The starting design is a 66-residue helical minibinder that lays its first two helices against a helical stretch of its target, the RNA polymerase sigma factor RpoH from Clostridium.

Target sequence: MKNMNETVERIKSYKETLADIKELDFKIQELDGGISRRNENSLGIRLSKSNVVYSEAEEMFERKNELLAQKLEKDIQIKRINNALSILEPEEREIIKNIYINRKRYYIIQDKLNLSYQRIKQLEKQAILKMVKYVLPSW

Starting binder sequence: SPGFSIRELGEEFIAIYLRLPPEHYEEFYRLWQEYFRLVREGTPEAREALERLQERVRAFAREHLQ

Modelled complex:
């Protein structure tokens, strides 16, 4: 069940998705630092409570796995949007980038392209229709 | 299989992801989602499915890694 509304929401969230990827990278780096510090302390921990330390290390690796899989999912979303943008006509692409991704007012793109509001809306609708099958191909 | 490790399979996913060309990300992600579902289920049947999944992941890697 393809959904134009969901396609639009994913395009509108493009910058947020990029920021989420960067935040996931920071979390992964922070987790890797914590894993390394605990491994450096493992000699003493092995002497006290090896089961507790082992369980904690397993949880950290499991968390890293989850974060990387979340990053992959968002990487896929971005790549799908980029591919969908690449098949648009130049004017269509500019409209989607300005209105949906950069959240600019319509008068800015009207002035930039020298087109009426009505023509901008026509091209916008055509662009979204073209993008649906690329943004949500597997639903 | 007495040699199978869920932790090692998780590490195999990470290693593949770091080398995988982006055009294969969607298929790979579906395998990774299956891993999480089976790990969360936690039954003996899920463990057997994870062993079969490992074979599929290794076949995927042989086919798509350079």
């Amino acid at each position: 069940m393809k959904n134009m509304n969901e396609t639009v929401e994913r395009i509108k969230s493009y910058k947020e998705t990029l920021a989420d990827i960067k935040e996931l990278d920071f979390k992964i780096q922070e987790l890797d630092g914590g894993i390394s510090r605990r491994n450096e302390n493992s000699l003493g921990i092995r002497l006290s409570k090896s089961n507790v330390v082992y369980s904690e290390a397993e949880e950290m690796f499991e968390r890293k796995n989850e974060l990387l899989a979340q990053k992959l999912e968002k990487d896929i979303q971005i790549k799908r949007i980029n591919n969908a943008l690449s098949i648009l006509e130049p004017e269509e692409r500019e409209i989607i980038k300005n209105i949906y991704i950069n959240r600019k007012r319509y008068y800015i793109i009207q002035d930039k392209l020298n087109l009426s509001y009505q023509r901008i809306k026509q091209l916008e609708k055509q662009a979204i229709l073209k993008m649906v099958k690329y943004v949500l191909p597997s639903w | 299989s007495p040699g199978f490790s869920i932790r090692e399979l998780g590490e195999e996913f990470i290693a593949i992801y770091l080398r995988l060309p982006p055009e294969h990300y969607e298929e790979f992600y579906r395998l990774w989602q299956e891993y999480f579902r089976l790990v969360r289920e936690g039954t003996p049947e899920a463990r057997e499915a994870l062993e079969r999944l490992q074979e599929r992941v290794r076949a995927f890697a042989r086919e798509h890694l350079q």

All structures here are computed, and every binding outcome is inferred from them rather than measured. On the binder's first helix, R7 pairs with target E58, while I14 and Y17 rest against target L68. On its second, Y25, F28, Y29 and W32 gather around target L72, F36 covers target A69, and E26 pairs with target R80. Each candidate makes changes to the parent sequence, the best binder so far.

The first candidate changes G to L at position 10, P to D at position 22 and F to L at position 28. The result is a large predicted loss. In the parent, the G10 backbone hydrogen-bonds to target N65, P22 rests on target K79, and F28 meets target L72. The candidate cannot be placed reliably on the target, and no single change can be blamed.

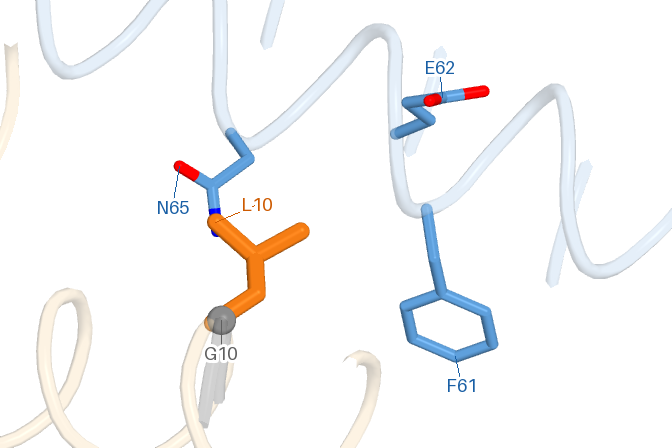
G to L at position 10, overlaid on the parent's pose, with the old residue gray, the new one orange and target F61, E62 and N65 blue. Each close-up shows one of several predicted models, with close polar atoms joined by dashes; some don't hold up in repeat predictions, and the text doesn't count them.

Changing R to V at position 7, E to L at position 26 and F to V at position 36 is expected to reduce affinity sharply. Valine and leucine cannot form the salt bridges to target E58 and R80, and the ring lying across target N65, E66 and A69 is gone. Any of these could matter, but the model yields no trustworthy complex to inspect.

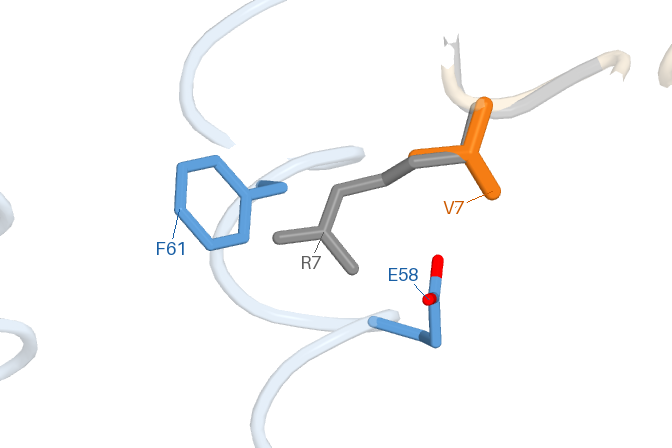
R to V at position 7, overlaid on the parent's pose beside target E58 and F61.

E to L at position 11, combined with Y to K at position 29, brings a large predicted loss and leaves the binding arrangement uncertain. Binder E11 only grazes target N65, whereas Y29 sits against target L72, E73 and I76. A charge may be poorly suited to that largely nonpolar patch, although its effect is not separated from the other change.

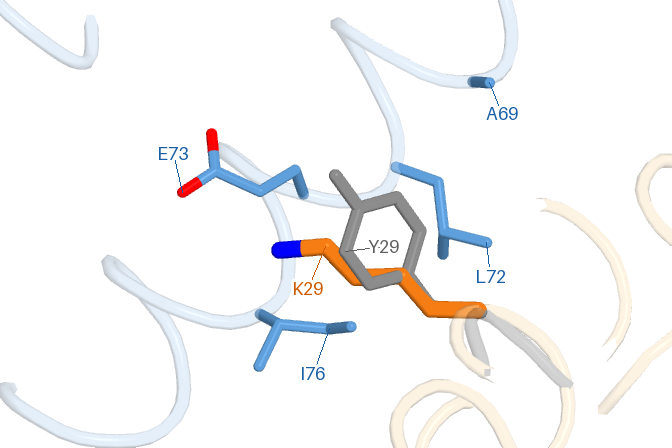
Y to K at position 29, superimposed on the parent's pose with target A69, L72, E73 and I76.

On its own, E to D at position 26 gives a predicted loss. Glutamate both lies against target I76 and forms a salt bridge with target R80. Aspartate, one methylene shorter, keeps the bridge but gives up the packing, which suggests that the carbon stem of this side chain contributes along with its charge.

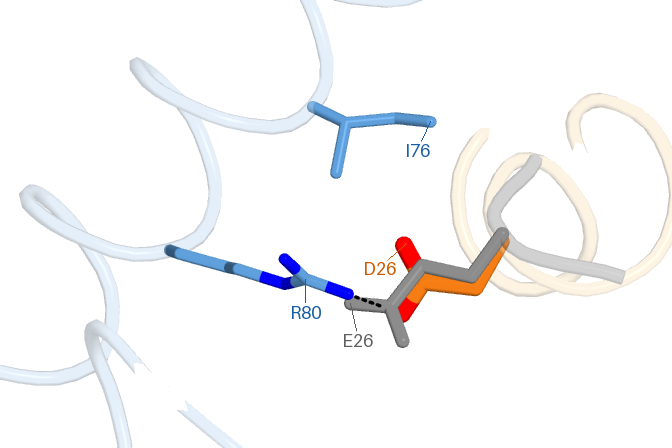
E to D at position 26, with target I76 and R80.

The next candidate changes L to K at position 18 and P to D at position 22, for a predicted gain, and becomes the parent sequence. Neither residue at position 18 touches the target consistently. Where proline rested on target K79, aspartate only brushes it, while binder Y17 gains a hydrogen bond to the backbone of target L72. An acid near lysine may be favorable, but the contacts do not establish which change helps.

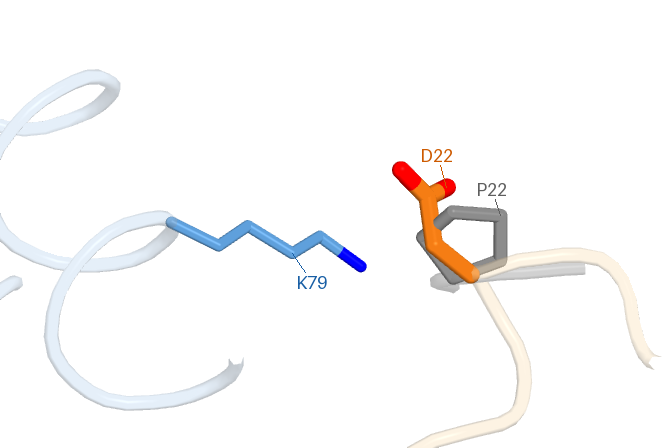
P to D at position 22, beside target K79.

Together, Y to L at position 29, V to K at position 39 and H to N at position 64 are expected to enhance affinity, and all three are carried forward. Binder L29 retains the tyrosine's packing against target L72, E73 and I76, though not A69. Binder K39 forms a salt bridge with target E62, where valine had no lasting contact. Position 64 stays out of the interface, and binder Y17 loses its recently acquired hydrogen bond. The new charge pair is a plausible contributor, though it is not tested alone here.

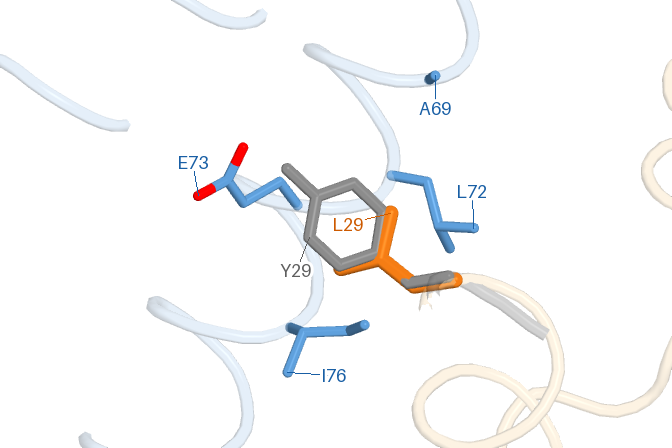
Y to L at position 29, among target A69, L72, E73 and I76.

A candidate with E to Q at position 26, Q to T at position 33 and F to S at position 36 shows a large predicted loss, with no dependable placement. Glutamine lacks the charge that paired with target R80, and serine cannot cover target N65, E66 and A69 as phenylalanine does. These seem likelier causes than replacing binder Q33, which hardly reaches target E73.

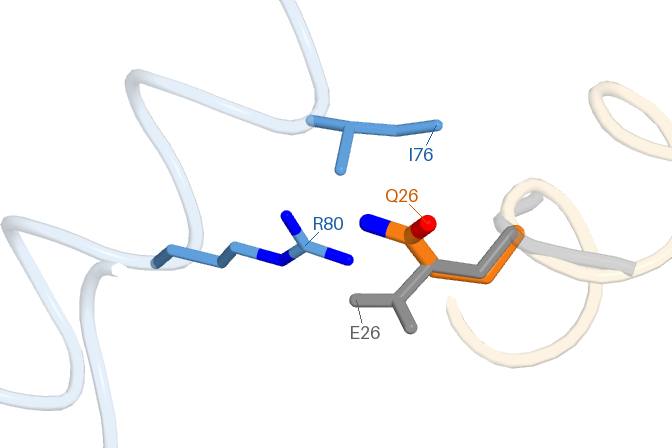
E to Q at position 26, overlaid on the parent's pose near target I76 and R80.

K to E at position 39 is expected to reduce affinity. The salt bridge with target E62 gives way to two negative charges close together. Lost attraction, added repulsion or both probably account for the result, and the parent keeps its lysine.

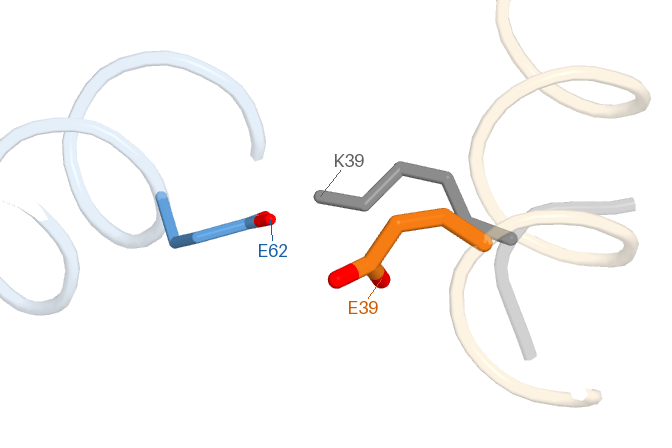
K to E at position 39, beside target E62.

With Q to R at position 33, predicted affinity is essentially unchanged. Arginine turns a marginal contact with target E73 into a salt bridge, yet the change is not kept. Such a pair may only just repay the cost of shedding water and immobilizing a flexible side chain.

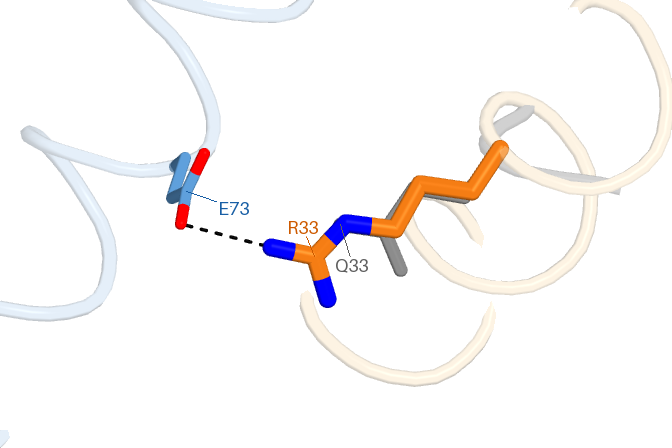
Q to R at position 33, with target E73.

Changing W to L at position 32 produces a large predicted loss. Tryptophan hydrogen-bonds to target N65 and spreads across N65, L68, A69 and L72. Leucine loses both the hydrogen bond and the reach to L72. The effects extend to the first helix: binder R7 parts from target E58 and F61, binder I14 leaves target L68, and binder K18 approaches the like-charged target K64. New contacts from binder Y17 and Y25 apparently do not compensate, suggesting that the broad ring helps seat both helices.

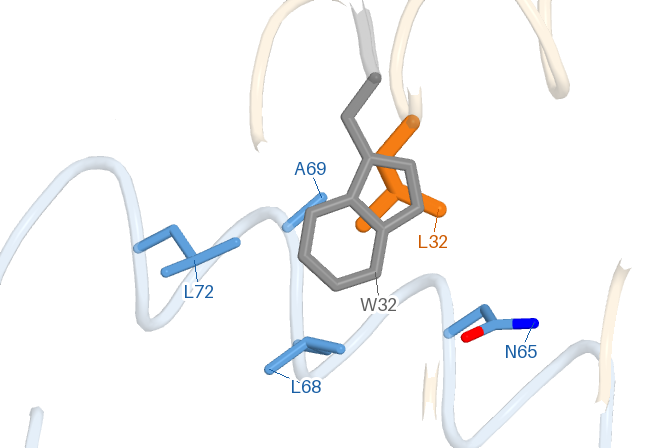
W to L at position 32, with target N65, L68, A69 and L72.

F to V at position 28 makes little predicted difference and is not retained. Valine scarcely reaches target L72, but binder L20 now packs there, perhaps making up for the missing ring. Binder Y17 loses its hydrogen bond to target D75, and binder D22 its packing against target K79, without an evident net cost.

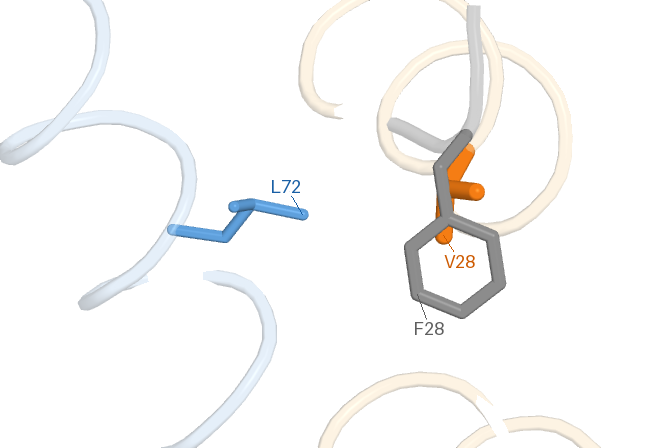
F to V at position 28, next to target L72.

For K to H at position 39, the prediction is about level with the parent sequence, which stays in place. Histidine replaces the salt bridge to target E62 with a hydrogen bond and packing against the same residue. A complementary polar partner thus appears to serve about as well as a full positive charge.

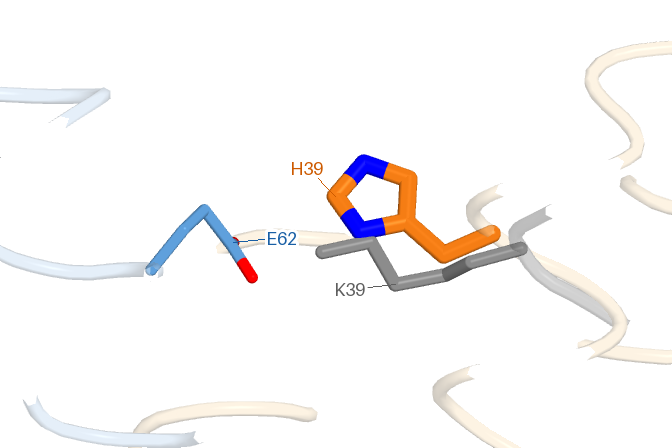
K to H at position 39, beside target E62.

G to Q at position 10 is expected to enhance affinity, and this candidate becomes the parent sequence. Glycine offers only a backbone hydrogen bond to target N65. Glutamine preserves it, lies against target F61, E62 and N65, and adds a hydrogen bond to E62. Binder Y35 also gains packing and a hydrogen bond with target E62, and binder I6 meets target E58. Filling this space with a polar-tipped side chain seems to outweigh losing binder R7's salt bridge and the contacts of binder I14 with target N65 and binder F28 with target L72.

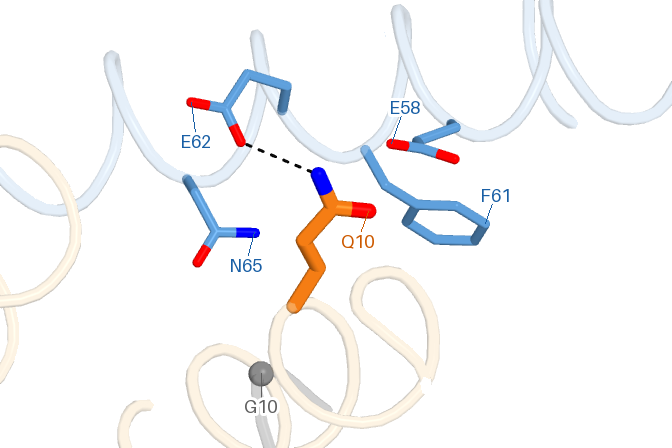
G to Q at position 10, with target E58, F61, E62 and N65.

W to I at position 32 leads to a predicted loss. Of the tryptophan's contacts, isoleucine keeps only target L68. Binder I6, Q10 and I14 each lose some packing, while binder F13, Y17 and Y25 find new contacts. Like leucine, this branched side chain is probably too compact to replace a wide, flat ring.

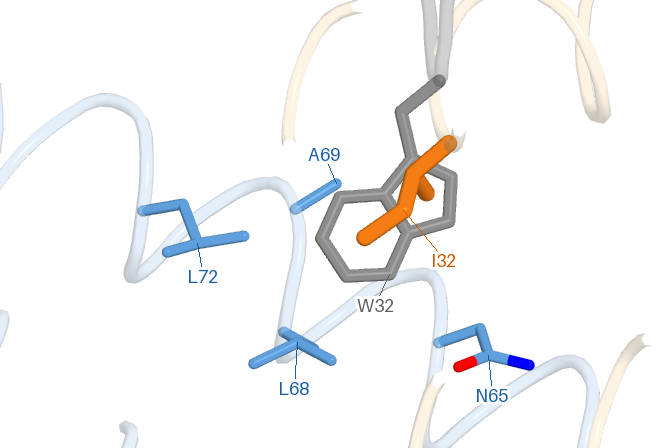
W to I at position 32, near target N65, L68, A69 and L72.

Another candidate combines R to V at position 7, Y to M at position 17 and W to E at position 32. Affinity is expected to fall steeply, and no reliable complex emerges. In the parent, R7 leans on target F61 and Y17 on target L68 and L72. Exchanging the central tryptophan for an acid beside those leucines is likely costly, though the other changes may share responsibility.

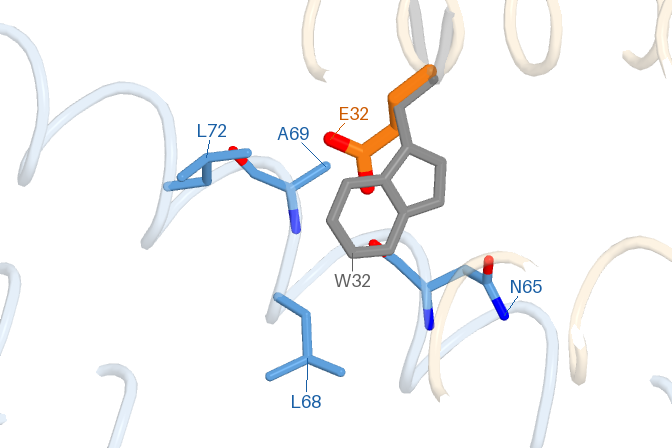
W to E at position 32, superimposed on the parent's pose with target N65, L68, A69 and L72.

W to F at position 32 leaves predicted affinity about the same, so tryptophan stays. Phenylalanine cannot make the hydrogen bond to target N65, but it still spans N65, L68, A69 and L72, while neighboring binder residues gain some packing and lose some. Set beside leucine and isoleucine, it suggests that aromatic coverage matters more here than the hydrogen bond.

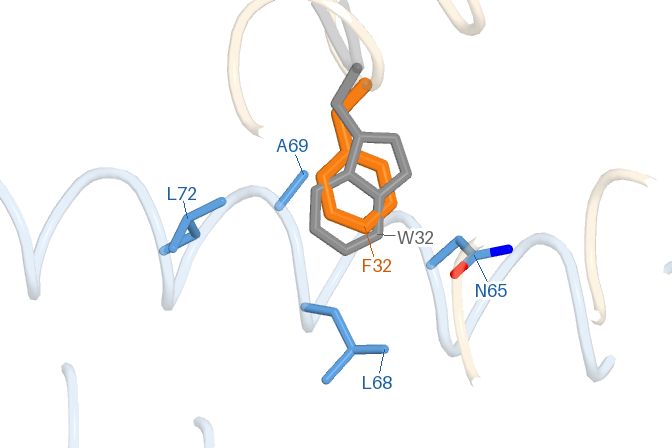
W to F at position 32, among target N65, L68, A69 and L72.

Changing L to Q at position 20 gives a large predicted loss. In the parent, this leucine reaches target L72 from the loop between the first two helices. Glutamine makes no persistent contact, and nearby binder D22 stops packing against target K79. The leucine may both shield the edge of the nonpolar patch and steady the loop, although the lost contacts only partly explain so large an effect.

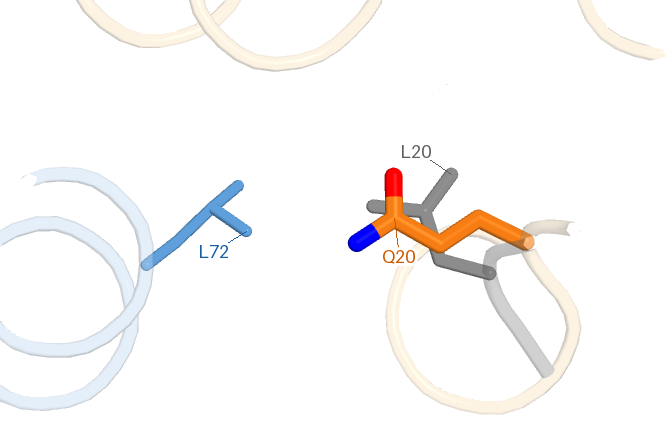
L to Q at position 20, with target L72.

The best design overall is the candidate that introduced G to Q at position 10. It also carries L to K at position 18, P to D at position 22, Y to L at position 29, V to K at position 39 and H to N at position 64. It represents a large predicted gain over the start, with a confidently modelled interface.

Final binder sequence: SPGFSIRELQEEFIAIYKRLPDEHYEEFLRLWQEYFRLKREGTPEAREALERLQERVRAFARENLQ

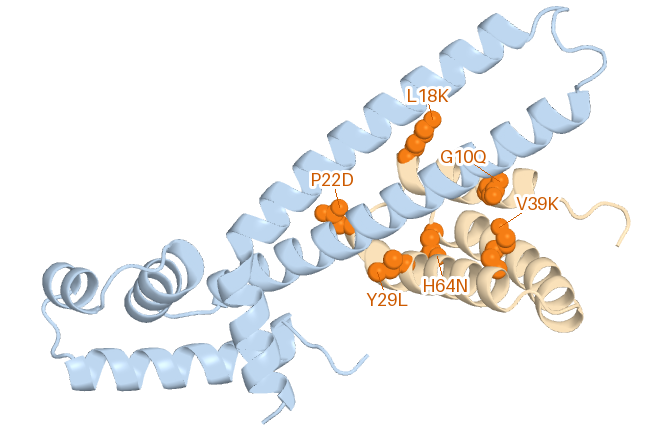
The whole final complex, with the target pale blue, the binder pale orange and side chains that differ from the start as orange spheres.

Against this target, the predictions favor nonpolar coverage of target L68, A69, L72 and I76. The clearest preferences are a broad aromatic residue, W or F, at binder position 32 and a hydrophobic leucine at position 20. Binder I14, Y17, Y25, L29 and F36 complete this surface, although none is tested alone, and position 28 tolerates a smaller side chain.

Around that center, the predictions favor complementary polar groups on the binder: glutamine at position 10 and lysine or histidine at position 39, both facing target E62, and glutamate at position 26, long enough to meet target I76 as well as R80. Binder D22 pairs with target K79 in the final model, whereas an extra salt bridge from position 33 brings no expected benefit. The changes to avoid are a branched aliphatic residue at position 32, a polar one such as glutamine at position 20, an acid at position 39 and a shortened acid at position 26.